Computed effects of side-chain swaps in a helical minibinder against a DUF2716 domain-containing protein from Clostridiaceae

The surface covered by the binder is a mixed one, in which acidic side chains lie among exposed aromatic rings, with loops along one side and strands along the other. It belongs to a DUF2716 domain-containing protein from Clostridiaceae, and the chain shown may be one domain of it. The binder is a 74-residue helical minibinder, which meets this surface mainly through its first and third helices. No laboratory measurement was made: the structures were computed, and each effect was called from how a structure prediction model scored the interface. Whether any of these designs binds in reality is unknown.

Target sequence: MLISDNAEYNAIWNKVYDKLNFKPSCEYRGHSLGGTLPFEIASSYSIYAIENMNEGQIDQMDDLIRKCLICCTSDDRKWYALDWHHSAFVFSPYNIQEQQDTWVDGERYSGGGYNAFFPSFYPDGDYYFFIDEKFENGYLGHPWRQEVWVFGSVVQNEIKKICIELGWKPIK

Starting binder sequence: VEAEFKQVAKAYRAAKGRDVVDLDVLAQIIDLVRSNPASAFSERQRRVLRKYLEDYKLRGVRSDEIREALEALQ

Here is the predicted structure of the unmutated complex.
Amino acid sequence: MLISDNAEYNAIWNKVYDKLNFKPSCEYRGHSLGGTLPFEIASSYSIYAIENMNEGQIDQMDDLIRKCLICCTSDDRKWYALDWHHSAFVFSPYNIQEQQDTWVDGERYSGGGYNAFFPSFYPDGDYYFFIDEKFENGYLGHPWRQEVWVFGSVVQNEIKKICIELGWKPIK
Amino acid sequence: VEAEFKQVAKAYRAAKGRDVVDLDVLAQIIDLVRSNPASAFSERQRRVLRKYLEDYKLRGVRSDEIREALEALQ
């Protein structure tokens, strides 16, 4: 479900900046700027390089990663799907219908409406973050570093099982 | 087609990181779509190209060419 309430939208992003110490940067991995990290995560976390994925591996991500999120998600717990500076969604990993693009009817400046794209697990053009509503588990796509950061012990263990199949390289 | 798609995606990410309307990147996207049948792209690649084109469409540049490219991806 698209998040249309500005107060809710801003509250979620404030948690991203505060709880994860998110430091956006367009620097590609391998370009040193004195050790500035994109995130600071107090709990257990893992980092994977994704730059060497082929198209077949990317096509498998939606199914494989969704199943990993299911394994760490109890009953009615929801997740946020976040596109930096764009749309944000609330969804359940169990309900594929909640993981769809949303048409937003006309804005004065757009002349009719626009499609709010649901974020993908491959960060195709911006930061795409998937974080449960309690901020205990997360999947953070970094488009410029070509990295995925994963936090939460259960989702980390599930991701570890499939990372080789996806062509990911563990960094941490 | 895959190599060309990867180059366009990389160029789009770089332009997006600078927060500029890069008309050379837009031209590359339009040329890629015009030069290939929709069936040459995977479903994901078509969705990604549509997302890029719709982002440019909101900026109000080359609107007719963007509309034609979006139609070609269906």

In the starting model, helix 3 of the binder supplied most of the polar contacts. Binder Arg44 formed salt bridges with target Glu55 and Asp124, binder Arg47 with target Asp101, and binder Lys51 with target Asp83. Binder Tyr52 hydrogen-bonded to the backbone of target Asp124. From helix 1, binder Lys16 paired with target Asp126, while binder Arg13 lay against target Pro143 and its backbone hydrogen-bonded to target Trp144. Binder Glu2 sat close to target Glu55, a pairing of like charges.

The first variant combined two swaps in helix 3 of the binder, Arg44Ile and Arg50Lys. Arg44 bridged target Glu55 and Asp124 and also lay against target Ile58, whereas Arg50 made only marginal contact with target Phe117. The predicted effect was strongly negative, and the starting design remained the best design so far. The model did not place this variant reliably, so no new contacts could be read. Isoleucine cannot replace arginine's positive charge between two acidic residues, which may have contributed, although the pair was not separated.

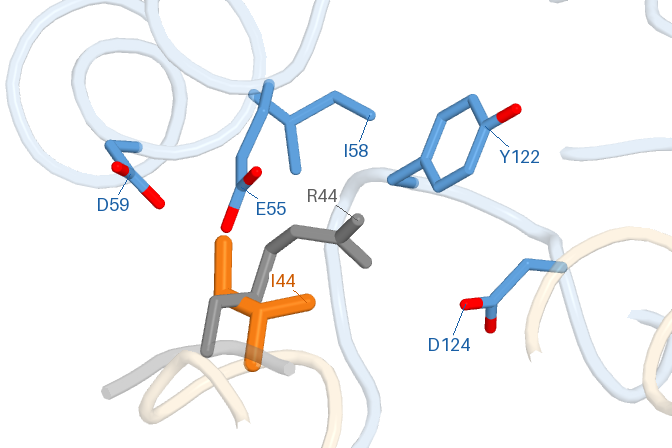
Close-up of the binder swap Arg44Ile, with the old side chain in gray, the new one in orange and target residues Glu55, Ile58, Asp59, Tyr122 and Asp124 in blue. Each close-up shows one of several predicted models, with close polar atoms joined by dashes; some don't hold up in repeat predictions, and the text doesn't count them.

Next came a single swap, Val48Leu, in the same binder helix. Val48 rested against target Asp124. This variant underperformed the best design so far in silico, and valine was kept. Leu48 still touched target Asp124, and binder Glu54 gained a contact with target Asn115, so the listed contacts do not explain the decline.

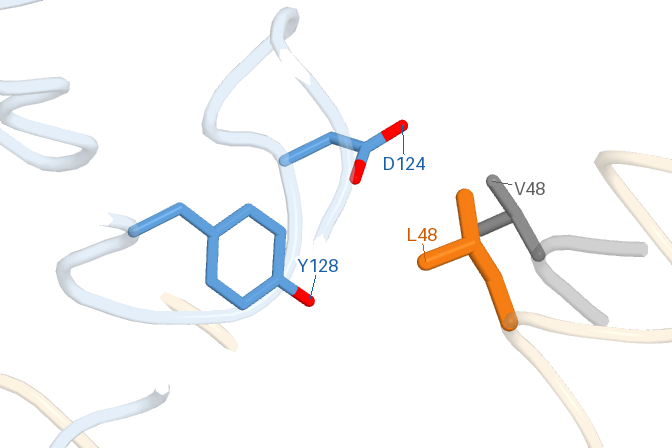
Close-up of the binder swap Val48Leu, with target residues Asp124 and Tyr128.

Glu54Ile was then tried alone, further along helix 3. Glu54 lay against the ring of target Phe117. Predicted affinity was essentially unchanged, and the swap was not carried forward. Ile54 kept the contact with target Phe117 and added one with target Asn115. Any benefit of a nonpolar side chain beside the ring may have been offset by the loss of a polar one near asparagine.

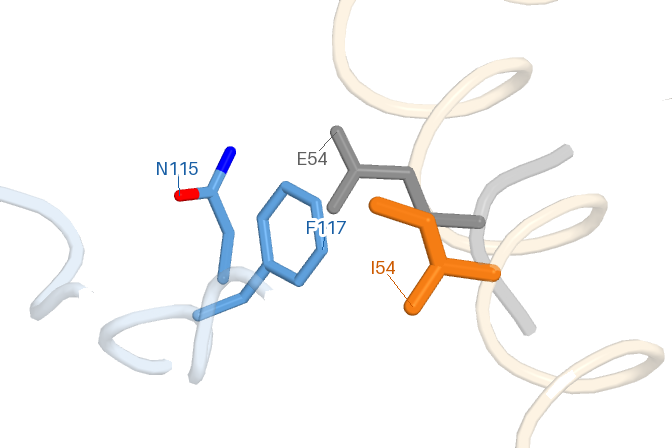
Close-up of the binder swap Glu54Ile, with target residues Asn115 and Phe117.

The following variant carried Gly17Gln, in helix 1 of the binder. Gly17 made only slight contact with target Cys26 and Trp144. Predicted affinity increased, and Gln17 was carried forward in the new best design so far. Gln17 now lay against target Trp144, and binder Asp55 gained a hydrogen bond to target His86. Glycine has no side chain to offer, so the likely gain was the added surface against the tryptophan.

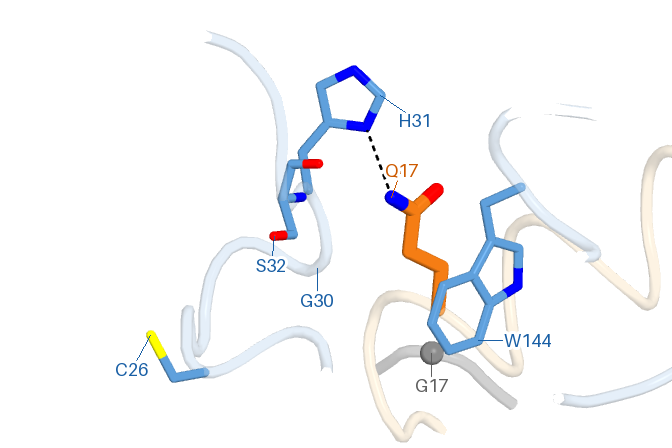
Close-up of the binder swap Gly17Gln, with target residues Cys26, Gly30, His31, Ser32 and Trp144.

Two swaps to asparagine were then made together, Gln17Asn and Lys51Asn. Gln17 covered target Trp144. Lys51 formed a salt bridge with target Asp83, hydrogen-bonded to target Tyr128, and lay against both Tyr128 and Phe117. This variant underperformed by a wide margin in silico, and neither swap was kept. Asn17 still touched target Trp144, but Asn51 retained only target Phe117. Binder Lys16 gained a contact with target Trp144, while binder Glu54 lost its contacts with target Asn115 and Phe117. The short, neutral Asn51 probably could not make up for lysine's lost contacts, though the two swaps were not tested apart.

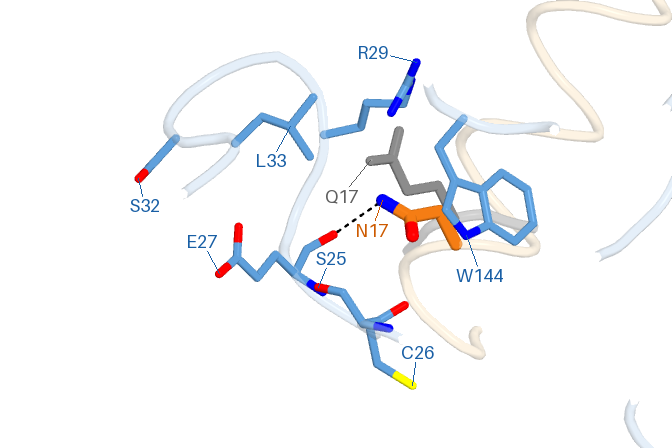
Close-up of the binder swap Gln17Asn, with target residues Ser25, Cys26, Glu27, Arg29, Ser32, Leu33 and Trp144.

Another variant placed phenylalanine at two helix 3 positions of the binder, Arg47Phe and Leu58Phe. Arg47 formed a salt bridge with target Asp101, and its side chain hydrogen-bonded to the backbone of target Phe118. Leu58 nestled against target Tyr109 and Tyr114. Predicted affinity decreased greatly, and both original residues stayed. The model gave no dependable pose from which to read new contacts. Phenylalanine can form neither the salt bridge nor the hydrogen bond of Arg47, a plausible part of the loss, but the effect of Leu58Phe cannot be separated from it.

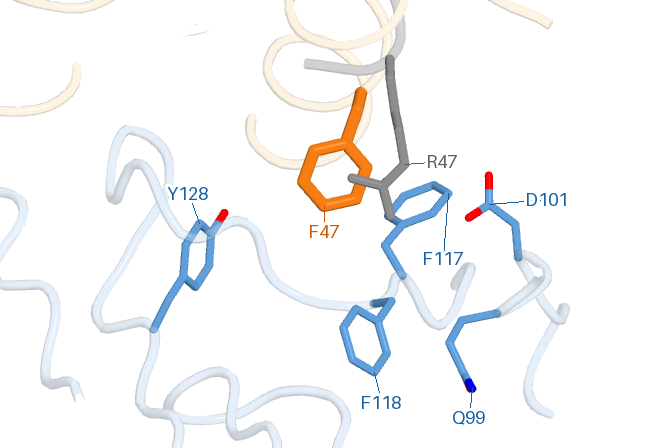
Close-up of the binder swap Arg47Phe, with target residues Gln99, Asp101, Phe117, Phe118 and Tyr128.

Glu43Arg and Arg44Gln were tested together in helix 3 of the binder. Glu43 had no steady contact with the target, while Arg44 kept its salt bridges with target Glu55 and Asp124 and its contact with target Ile58. The predicted effect was strongly negative, and the best design so far was unchanged. Again the pose was too uncertain to interpret. Glutamine is polar but uncharged, so it could not restore the salt bridges; whether Glu43Arg also did harm is unresolved.

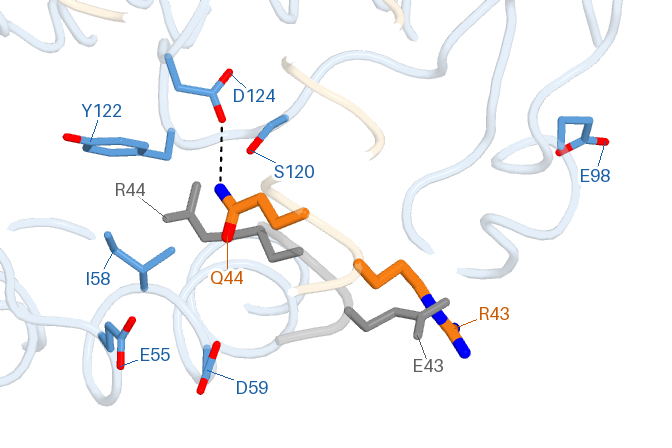
Close-up of the binder swaps Arg44Gln and Glu43Arg, with target residues Glu55, Ile58, Asp59, Glu98, Ser120, Tyr122 and Asp124.

Tyr52Phe altered a single helix 3 residue of the binder. The side chain of Tyr52 hydrogen-bonded to the backbone of target Asp124 and rested against the same residue. The variant fell far behind the best design so far in silico, and tyrosine was retained. No new contacts could be assigned with confidence. Because the swap removes only a hydroxyl group, loss of that hydrogen bond is the likeliest reason.

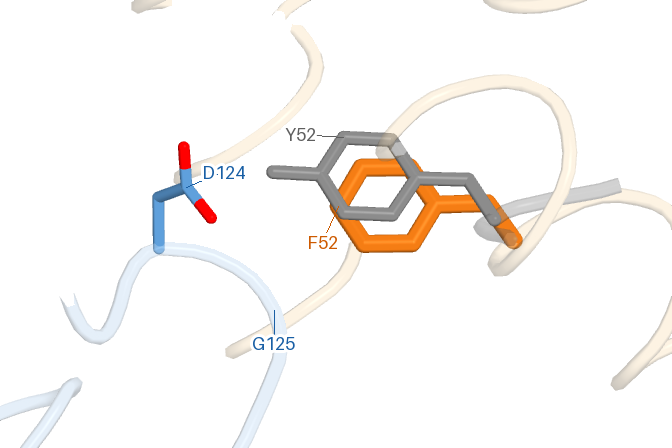
Close-up of the binder swap Tyr52Phe, with target residues Asp124 and Gly125.

The next pair was Gln17Thr in helix 1 and Asp55Leu in helix 3 of the binder. Gln17 lay against target Trp144, and Asp55 hydrogen-bonded to target His86. Predicted affinity decreased, and neither swap was adopted. Thr17 touched target Cys26 as well as Trp144, and Leu55 still met target His86 but without the hydrogen bond. Binder Tyr12 also lost its contact with target Gly125. Leucine's inability to hydrogen-bond through its side chain may have mattered, but the pair leaves the cause open.

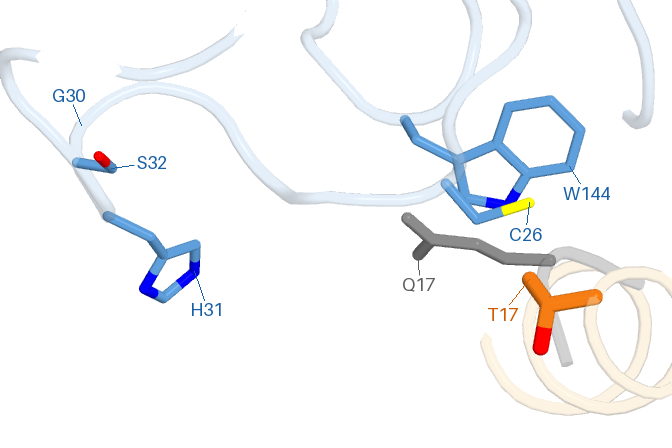
Close-up of the binder swap Gln17Thr, with target residues Cys26, Gly30, His31, Ser32 and Trp144.

Lys51Glu reversed the charge at one binder position. Lys51 was paired with target Asp83, hydrogen-bonded to target Tyr128, and in contact with target Phe117 and Tyr128. The predicted effect was strongly negative, and lysine remained. The modelled placement was too unsure to yield new contacts. A glutamate here would probably be repelled by target Asp83.

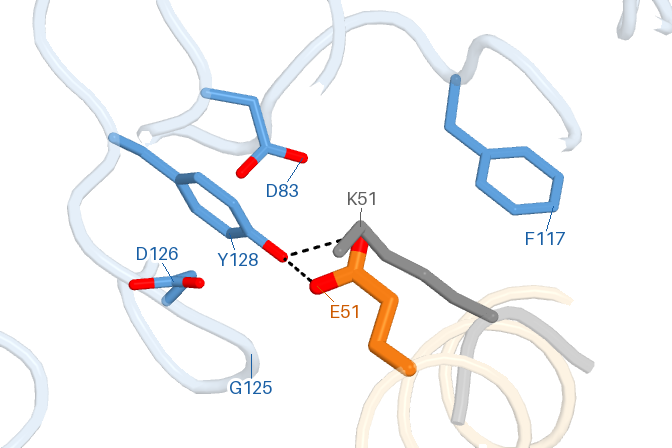
Close-up of the binder swap Lys51Glu, with target residues Asp83, Phe117, Gly125, Asp126 and Tyr128.

Arg13Tyr in helix 1 was then combined with Arg44Pro in helix 3 of the binder. Arg13 touched target Asp124 and Pro143, and its backbone hydrogen-bonded to target Trp144. Arg44 held its salt bridges with target Glu55 and Asp124 and its contact with target Ile58. This variant underperformed heavily in silico, and both arginines were kept. Its contacts could not be read reliably. Proline generally disrupts the middle of a helix and carries no charge, so Arg44Pro is a reasonable suspect, but the contribution of Arg13Tyr remains unknown.

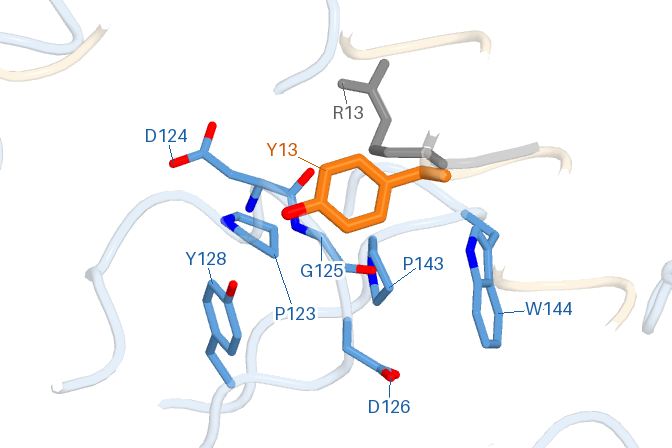
Close-up of the binder swap Arg13Tyr, with the variant laid onto the earlier design's pose and target residues Pro123, Asp124, Gly125, Asp126, Tyr128, Pro143 and Trp144.

Lys51Tyr and Glu54Asn changed two helix 3 positions of the binder at once. Lys51 had its salt bridge with target Asp83 and its contacts with target Phe117 and Tyr128; Glu54 hydrogen-bonded to target Asn115 and lay against target Phe117. The variant outperformed its predecessor in silico, and both swaps joined Gln17 in the new best design so far. Tyr51 hydrogen-bonded to target Asp83 and Tyr128 and lay against both, as well as against target Phe117. Asn54 contacted target Trp103, Asn115 and Phe117. Tyrosine combines an aromatic ring with a hydroxyl group, which may suit this mixed patch, but the share owed to each swap is unknown.

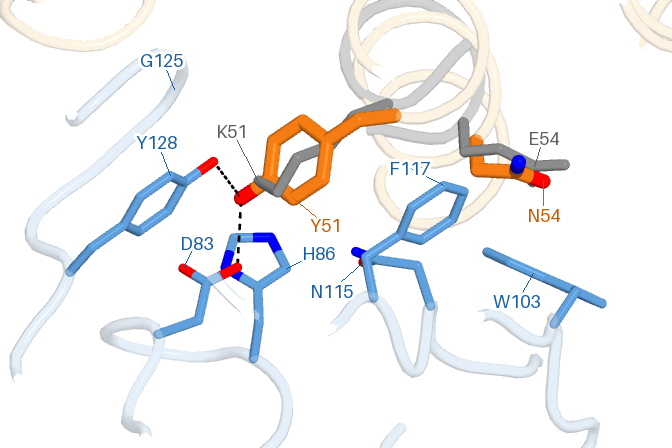
Close-up of the binder swaps Lys51Tyr and Glu54Asn, with target residues Asp83, His86, Trp103, Asn115, Phe117, Gly125 and Tyr128.

Leu58Met was a single swap near the end of helix 3 of the binder. Leu58 sat among target Trp103, Tyr109 and Tyr114. Predicted affinity held level, and leucine was retained. Met58 kept those three contacts and added target His86; binder Tyr51 gained target Gly125, while binder Asn54 lost target Phe117. Both side chains are nonpolar and similar in size, which fits the small effect.

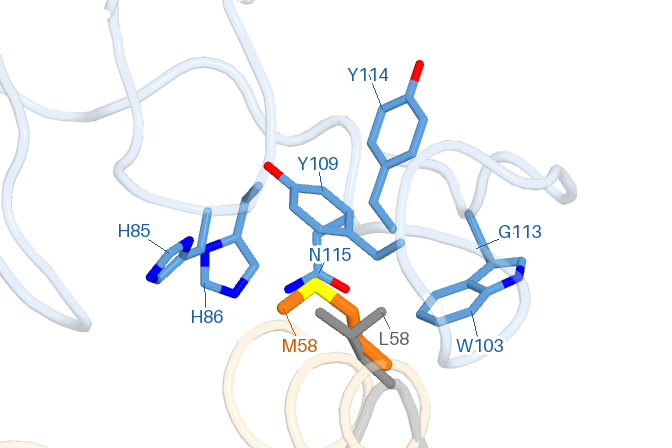
Close-up of the binder swap Leu58Met, with target residues His85, His86, Trp103, Tyr109, Gly113, Tyr114 and Asn115.

Asp19Tyr, in a loop of the binder, was paired with Lys57Met in helix 3. Asp19 touched target Tyr28, and Lys57 touched target Trp103. The predicted effect was close to neutral, and neither swap was carried forward. Tyr19 met target Cys26 instead, Met57 had no steady target contact, and binder Tyr51 gained target Gly125. These exchanged contacts may have offset one another.

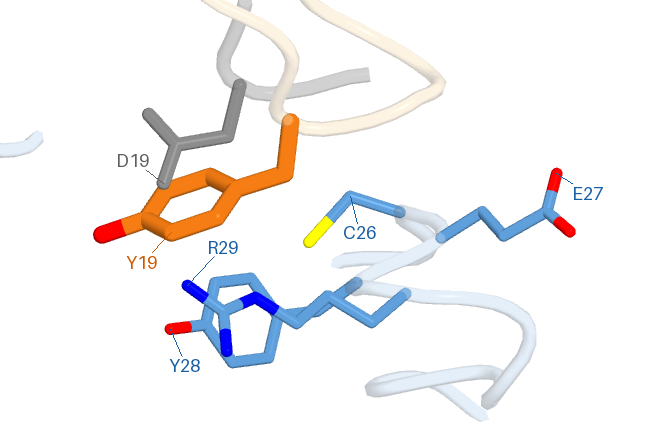
Close-up of the binder swap Asp19Tyr, with target residues Cys26, Glu27, Tyr28 and Arg29.

Gln17Met and Asn54Lys were made together in helices 1 and 3 of the binder. Gln17 lay against target Cys26 and Trp144, and its backbone hydrogen-bonded to that of target Glu27. Asn54 touched target Trp103, Asn115 and Phe117. Predicted affinity increased, and both swaps were carried forward. Met17 kept every contact of Gln17. The side chain of Lys54 hydrogen-bonded to the backbone of target Asp101 and still touched target Trp103 and Asn115, but not Phe117. Binder Tyr51 gained target Gly125, while binder Arg50 lost target Phe117 and binder Leu58 lost target Tyr114. The new hydrogen bond at position 54 may have helped, but the pair does not show which swap mattered more.

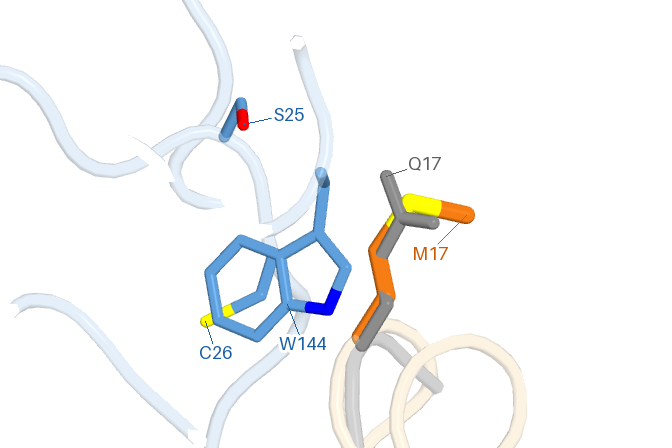
Close-up of the binder swap Gln17Met, with target residues Ser25, Cys26 and Trp144.

This last variant was the best overall. It differed from the start by Gly17Met, Lys51Tyr and Glu54Lys, and outperformed it by a wide margin in silico. In its model, binder Arg50 paired with target Asp101, while Arg47 still hydrogen-bonded to the backbone of target Phe118.

Final binder sequence: VEAEFKQVAKAYRAAKMRDVVDLDVLAQIIDLVRSNPASAFSERQRRVLRYYLKDYKLRGVRSDEIREALEALQ

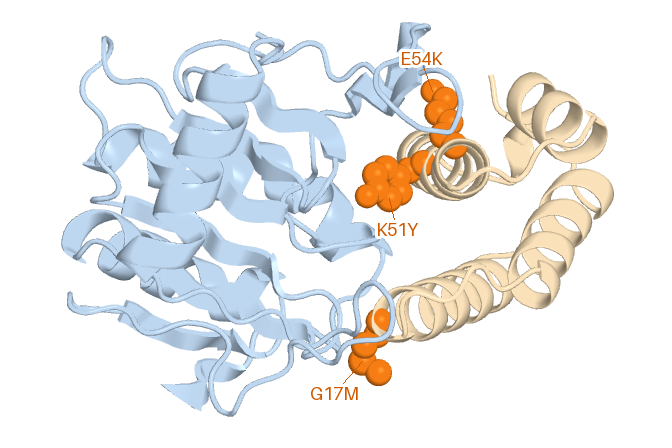
The whole final complex, with the target in pale blue, the binder in pale orange and the side chains that differ from the start as orange spheres.

Taken together, the predictions favored a binder that met this target's acidic residues with positive charge or hydrogen bonds and its aromatic residues with side chains of adequate size. Binder position 44 appeared to need arginine between target Glu55 and Asp124: isoleucine, glutamine and proline all came with large predicted losses, though always beside a second swap. Position 52 called for tyrosine, whose hydroxyl group was tested directly. Position 51 accepted lysine and, alongside Glu54Asn, tyrosine; glutamate was strongly disfavored, and asparagine fared badly in a pair. Position 17 gained from a side chain against target Trp144, with glutamine better than glycine and methionine present in the best pair, while asparagine and threonine appeared only in weaker pairs. Position 54 was more tolerant, with isoleucine matching glutamate, and asparagine and then lysine arriving in improved pairs. Valine was preferred to leucine at position 48, and leucine and methionine were interchangeable at position 58. Arginine at position 47 is best kept, since its replacement by phenylalanine was costly, if only in combination. The predictions advise most clearly against placing negative charge near target Asp83 or removing the hydroxyl group that reaches target Asp124.